Nanobody design against a Streptosporangiaceae immunity protein

The target is immunity protein 53 of a polymorphic toxin system, from Streptosporangiaceae.

Target sequence: MPVPPKQLKSLVEDEVDSHAYKHWPQLGEVTVRWRGSYGYLTGHWDDDEDDTGFPLARIEYLGSPEMWTFAIYQPSSDSYQESVLLNGRPVGTPNEALDCACTIHLAQTDDHTR

Starting nanobody, numbered sequentially along the chain: QVQLQESGGGLVQAGGSLRLSCTASGRTRRIYTRGWFRQAPGKDREFVAAIRWRDGSTDNAGSVKGRFTISRDNAKNTVYLQMNSLKPEDTAVYYCAAGHETLPRSPSEYDYWGQGTQVTVSS

Modelled complex:
Amino acid sequence: MPVPPKQLKSLVEDEVDSHAYKHWPQLGEVTVRWRGSYGYLTGHWDDDEDDTGFPLARIEYLGSPEMWTFAIYQPSSDSYQESVLLNGRPVGTPNEALDCACTIHLAQTDDHTR
Amino acid sequence: QVQLQESGGGLVQAGGSLRLSCTASGRTRRIYTRGWFRQAPGKDREFVAAIRWRDGSTDNAGSVKGRFTISRDNAKNTVYLQMNSLKPEDTAVYYCAAGHETLPRSPSEYDYWGQGTQVTVSS
Repeated sequence: MPVPPKQLKSLVEDEVDSHAYKHWPQLGEVTVRWRGSYGYLTGHWDDDEDDTGFPLARIEYLGSPEMWTFAIYQPSSDSYQESVLLNGRPVGTPNEALDCACTIHLAQTDDHTR
Repeated sequence: QVQLQESGGGLVQAGGSLRLSCTASGRTRRIYTRGWFRQAPGKDREFVAAIRWRDGSTDNAGSVKGRFTISRDNAKNTVYLQMNSLKPEDTAVYYCAAGHETLPRSPSEYDYWGQGTQVTVSS
């Protein structure tokens, strides 16, 4: 499986957090941890002193900057489940994966409805 | 929350060089891009150059390619614009900008602006 180049990793880290800043203002930060072809998206609350974060999704690089698979984090099993994006496609951009994960995990959440 | 202060403008003869500086103060968290715009009298604000803060990658407008270089000093929280081979058409007020988007070219996509510094290139 292709591994994302260092420059692409750096760009994805900025782009997903910039996207979160604009579209998911309840999040103080989104970070990405890399392992092989996988990127693991983690959300962080602004007021979280521990900065423990919560897993959102896993993305997998398919060899093109706009082609990534999407797996949603499932807290009940502490695992990632392959899924489709909001537009019904199984492959898309990191920002599309972030939107899907935030829609699932932040919609109808405790203090941050909507 | 972020303030930008430009310096280094002035009067220079055509073919000369000038270096602009812009120092940020305040909280720069989640500011991904800093850049330079310019505005000549009676014209719209024009993109000049931008730099992505994390890795220093740059984007330059075609009108200044090969003549202007944007750079940064992370420790001084400062972005620079080195302007070489200046022409009278480079005469403008130059504005430092910063924002939460990654390498945008439109002024509306930048969130913070300096007061501007005048650059005048005489023939």

All structures and effects on binding here are a prediction model's presumably reasonable guesses, not measurements.

1. With E101K and T102I in the binder's CDR3, binding is expected to decrease relative to the starting design. E101 forms a salt bridge with target K22, whereas lysine puts a like charge beside it. I102 keeps threonine's packing against target D14 and E15 and also reaches L11. Repulsion is a plausible cause, though the edits are not tested separately here.

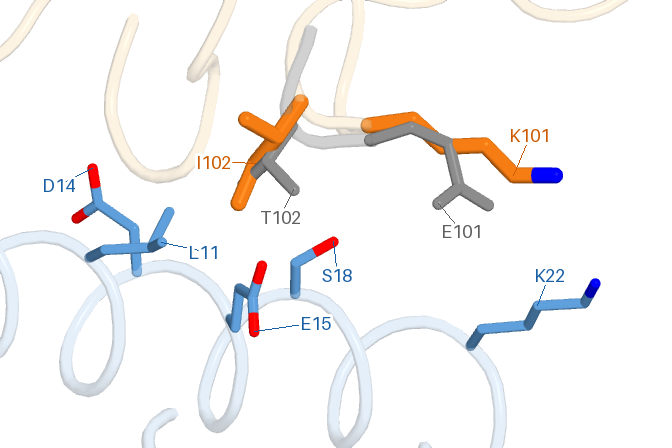
E101K and T102I, with old side chains in gray, new ones in orange, and target L11, D14, E15, S18 and K22 in blue. In every panel, a dashed line is a polar contact in that particular model; the discussion ignores those that don't recur across predictions.

2. Once T28P and H100R are introduced, the predicted interaction weakens sharply. T28 in CDR1 has no lasting contact with the target, but H100 in CDR3 rests against target Y21 and hydrogen-bonds to it. The mutant cannot be placed reliably, perhaps because arginine fits there less well or proline distorts CDR1.

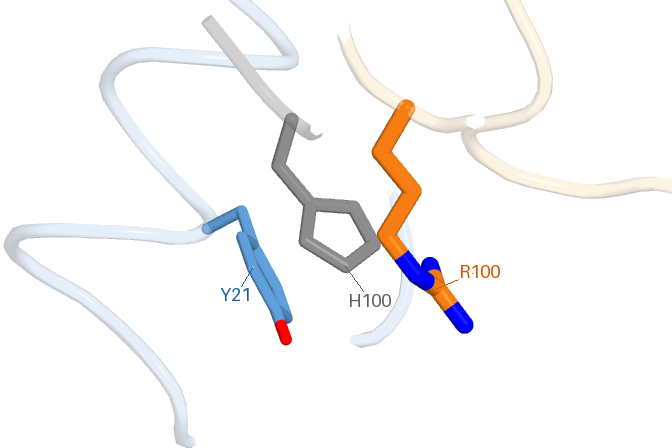
H100R beside target Y21.

3. In this model, R29D and R30L appear to leave the binder much worse at binding. Both CDR1 arginines hydrogen-bond to the backbone of target G28, in a strand, and R30 also pairs with target D17 and lies against Y21. Neither new side chain can donate such bonds, which may be why no convincing complex emerges.

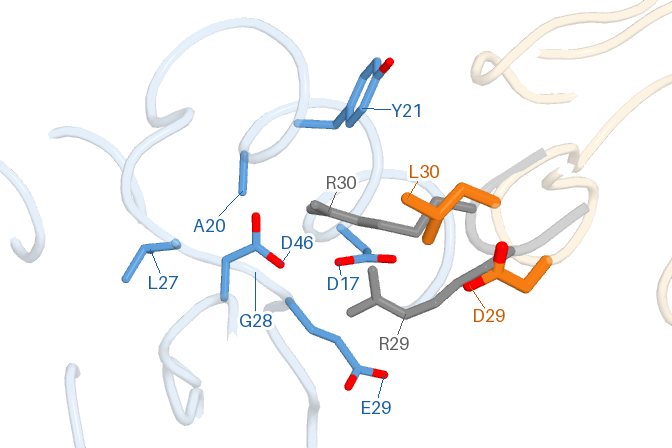
R29D and R30L near target D17, Y21, L27 and G28.

4. The R52T and D55V mutant is predicted to bind far more weakly than the best design so far. In CDR2, R52 hydrogen-bonds to target S10, leans on L11 and forms a salt bridge with D14, while binder D55 only grazes target S10. The mutant's position is uncertain, but short, neutral threonine seems a poor substitute for that arginine.

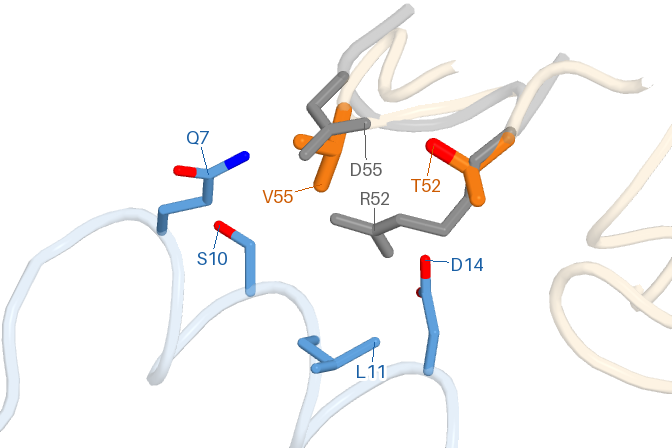
R52T and D55V near target Q7, S10, L11 and D14.

5. When it comes to R54D and D55W, modelled binding gets much worse. Binder R54 forms salt bridges with target E13 and D14. Aspartate would face those acids with a like charge, and tryptophan adds bulk next door. Either could be responsible, and no dependable arrangement is found to tell them apart.

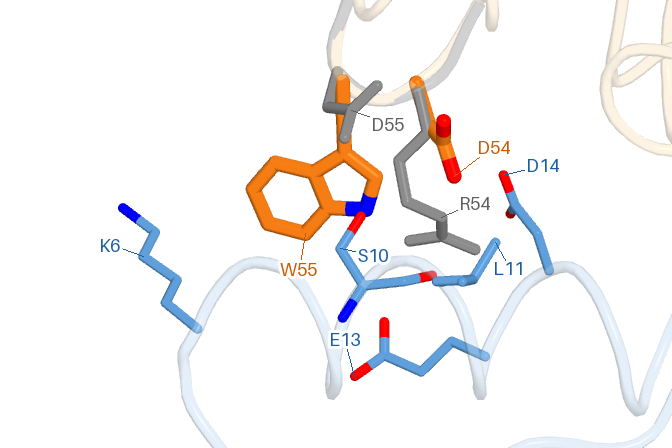
R54D and D55W, overlaid on the earlier design's pose, near target S10, E13 and D14.

6. Applied to this binder, R52P and R54S yield a much looser predicted interaction. P52 keeps none of arginine's contacts with target S10, L11 and D14, and S54 offers a hydrogen bond to target D14 in place of salt bridges. Together the edits probably leave CDR2 with too little hold on this acidic helix.

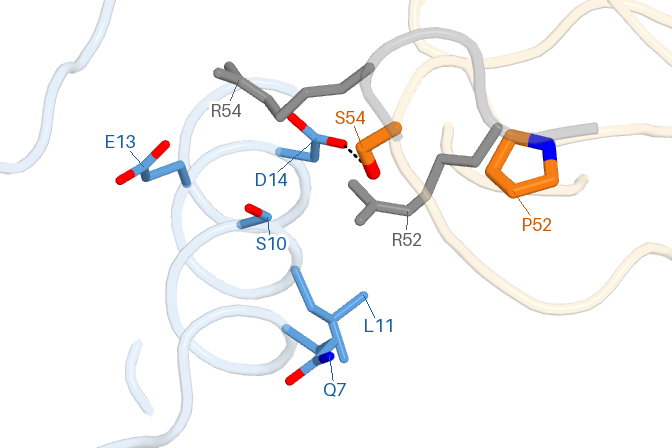
R52P and R54S near target S10, L11, E13 and D14.

7. With R30N and R52Y, binding is expected to fall far below that of the best design so far. The binder gives up the arginines that pair with target D17 and D14, respectively, and finds no clear docking position. Both replacements can hydrogen-bond, so polarity without arginine's charge and reach seems insufficient.

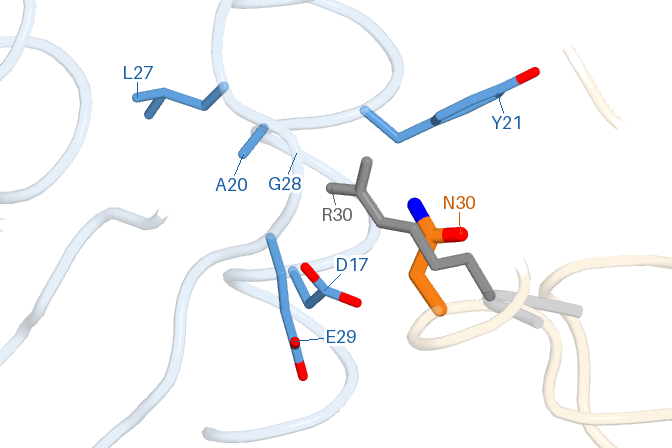
R30N near target D17, Y21, L27 and G28.

8. Once T102V is introduced, the predicted interaction strengthens. Valine sits against target D14 and E15 just as threonine does, so the contacts alone do not explain the gain. Swapping a hydroxyl for a methyl may suit the carbon portions of those side chains and lower the cost of shedding water. T102V is carried forward.

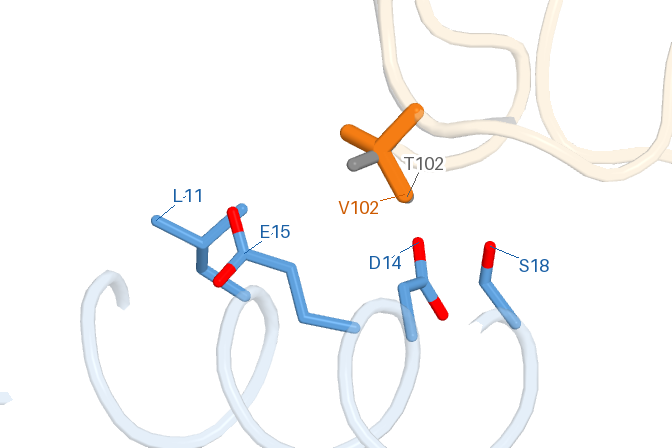
T102V near target L11, D14, E15 and S18.

9. In this model, E101K appears to leave the binder worse at binding than the best design so far. The salt bridge to target K22 disappears, and the lysine only brushes target S18 and K22. Made alone, this edit supports the inference from mutant 1 that an acid suits this position.

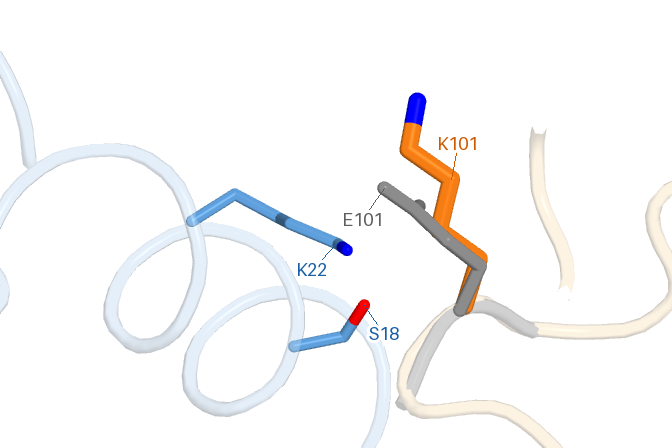
E101K beside target S18 and K22.

10. Set against the best design so far, the R30N and Y32E mutant is predicted to bind far more weakly. In CDR1, Y32 lies across target D14, D17 and S18, and both it and binder R30 bond to target D17. The new contacts are uncertain, but removing a positive charge and adding a negative one beside these aspartates probably causes repulsion.

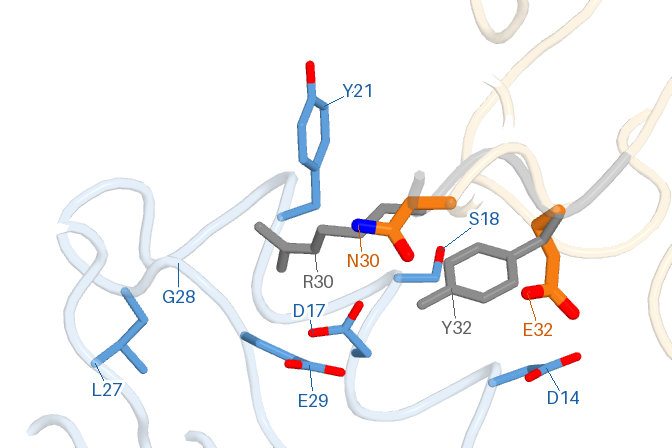
R30N and Y32E, overlaid on the earlier design's pose, near target D14, D17, S18 and Y21.

11. As for H100R and V102S, computed binding gets much worse. R100 retains the backbone hydrogen bond to target S18 and the packing against Y21, but loses the hydrogen bond to that tyrosine. S102 gives up valine's packing and merely skims target L11. Binder R30, Y32 and R54 gain contacts, apparently too little to compensate.

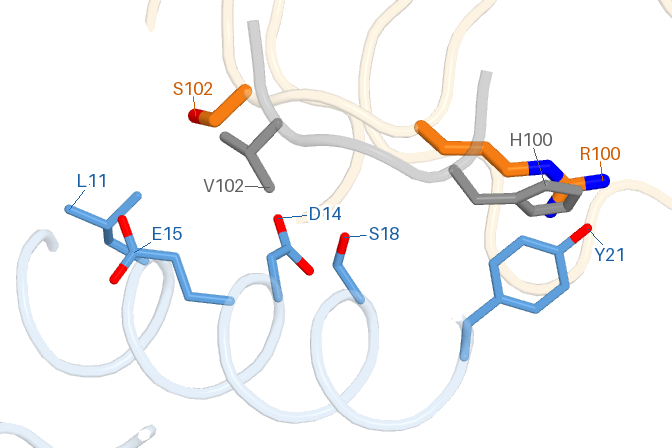
H100R and V102S near target L11, D14, E15, S18 and Y21.

12. Y32F and E101D, applied together, are predicted to yield a tighter binder. F32 still covers target D14, D17 and S18 without the hydrogen bond to D17, suggesting that the ring matters more than the hydroxyl. D101 keeps the salt bridge to target K22 and now also rests against it. Neither edit can be credited alone, and both are carried forward.

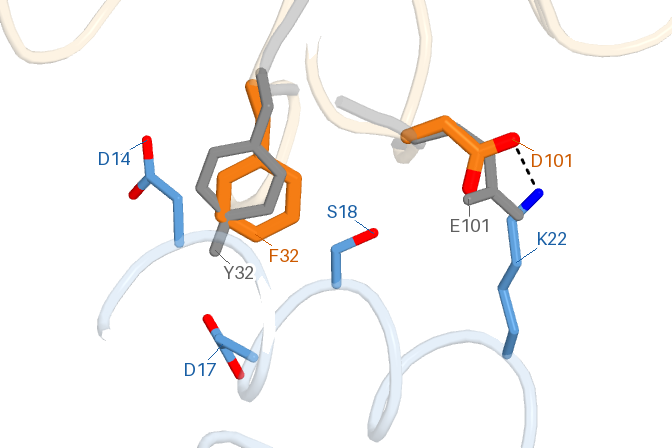
Y32F and E101D near target D14, D17, S18 and K22.

13. With R54S and D101E, binding is expected to increase relative to the best design so far. S54 trades salt bridges with target E13 and D14 for a hydrogen bond to D14, and the restored E101 pairs with target K22 without the extra packing. These contacts do not account for the gain, but the result points to R52P as the likelier problem in mutant 6. R54S and D101E are both kept.

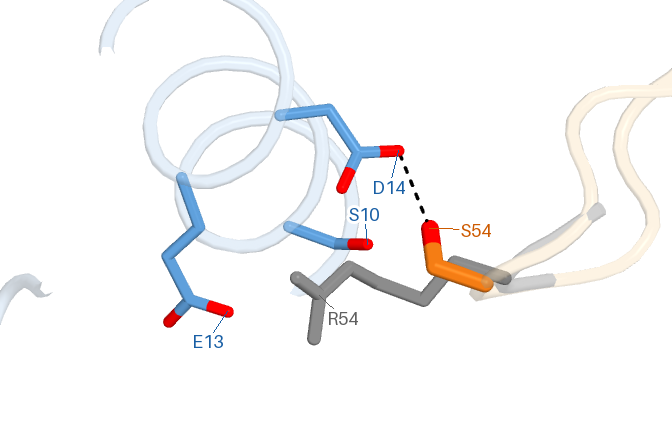
R54S near target S10, E13 and D14.

14. Once R30Q and F32Y are introduced, the modelled interaction weakens greatly, leaving no trustworthy complex. Tyrosine at binder position 32 is tolerated in earlier designs, so suspicion falls on R30Q. Glutamine cannot reproduce the salt bridge to target D17 and may not reach the backbone of target L27 and G28.

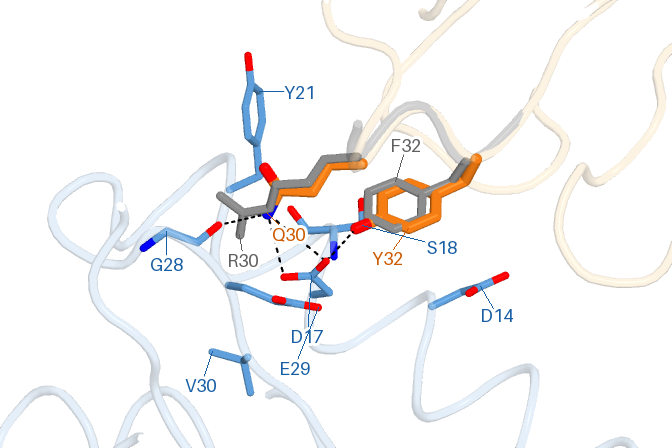
R30Q and F32Y near target D14, D17, S18, Y21 and G28.

15. In this model, F32M and H100V appear to leave the binder far worse at binding. The edits remove the rings that lie against target D14, D17 and S18 and against target Y21, respectively. The mutant has no well-defined placement, and flexible methionine and small valine may cover this helical surface poorly.

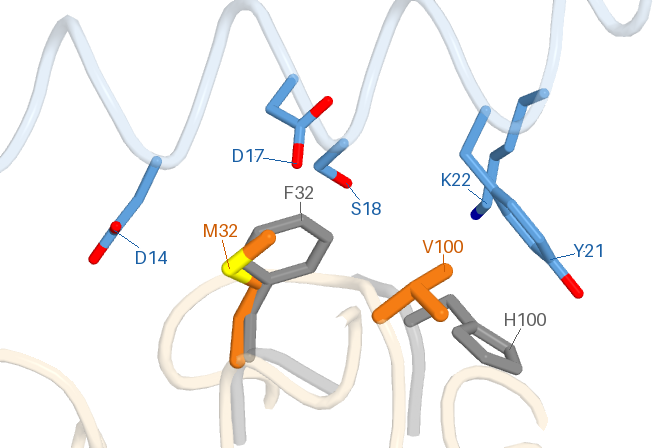
F32M and H100V near target D14, D17, S18, Y21 and K22.

16. The F32G mutant is predicted to bind much more weakly than the best design so far. Glycine has no side chain to lay against target D14, D17 and S18, and the binder no longer docks convincingly. This lone edit suggests that the packing is important, though glycine may also loosen CDR1.

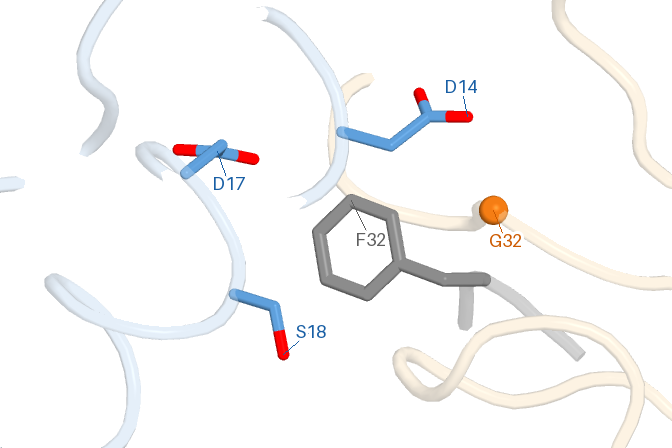
F32G beside target D14, D17 and S18.

17. In the case of R30G and R52Y, predicted binding gets far worse. As in mutant 7, the binder loses the arginines that engage target D17 and G28 on one side and target S10 and D14 on the other. No reliable complex results, and each edit's share of the loss is unknown.

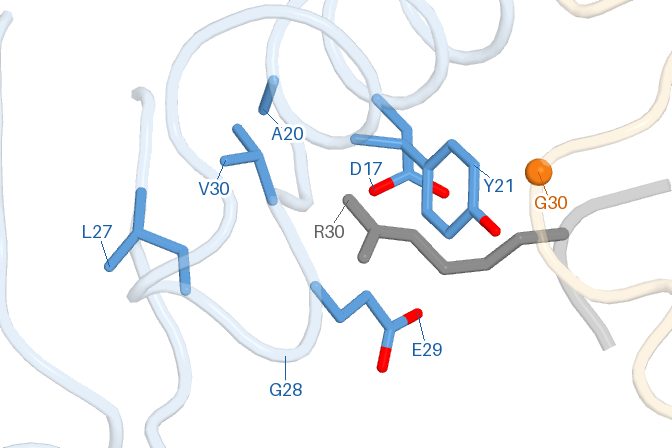
R30G near target D17, Y21, L27 and G28.

18. Applied to the best design so far, R52D and S54D are expected to yield a much looser binder. Both CDR2 positions engage target D14, R52 by a salt bridge and S54 by a hydrogen bond. The mutant's geometry is unresolved, but aspartates here would probably be repelled by target E13 and D14.

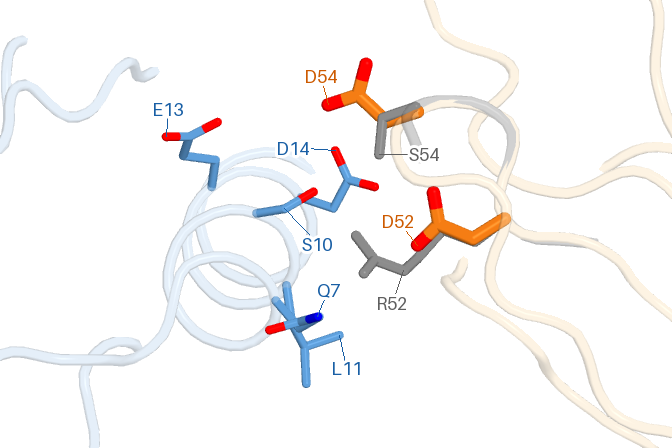
R52D and S54D, overlaid on the earlier design's pose, near target S10, L11, E13 and D14.

The best design overall is mutant 13, which differs from the start by Y32F, R54S and T102V. It is predicted to bind far better than the starting nanobody, and its interface is modelled with confidence.

Final sequence: QVQLQESGGGLVQAGGSLRLSCTASGRTRRIFTRGWFRQAPGKDREFVAAIRWSDGSTDNAGSVKGRFTISRDNAKNTVYLQMNSLKPEDTAVYYCAAGHEVLPRSPSEYDYWGQGTQVTVSS

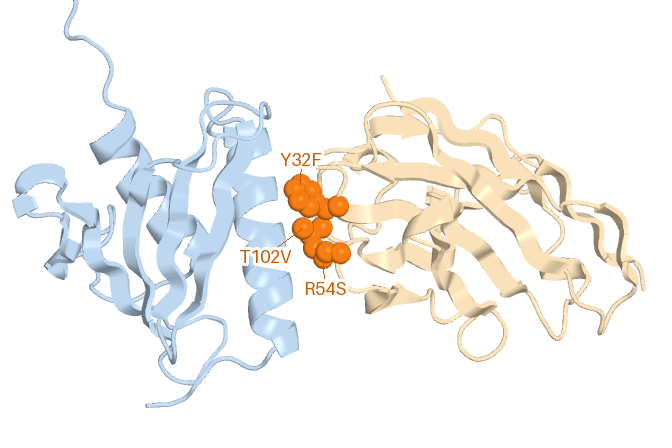
The final complex, with the target in pale blue, the binder in pale orange and the side chains from Y32F, R54S and T102V as orange spheres.

Against this largely acidic site, the predictions favor binder arginines at 30 and 52. R30 links target D17 to the backbone of L27 and G28, and R52 engages target S10, L11 and D14. Every mutant lacking either fares far worse, although each carries a second edit. In the final model, binder R27 and R29 add salt bridges to target D47 and E29, respectively. Positive charge is not needed everywhere: serine serves at binder position 54, and position 101 prefers glutamate or aspartate opposite target K22.

For packing along the target's helical surface, the predictions favor an aromatic ring at binder position 32, histidine at 100 against target Y21, and valine at 102. They argue against glycine at 32 and lysine at 101 and, on the evidence of paired edits, against replacing H100 or placing acids at binder positions 29, 32, 52 or 54.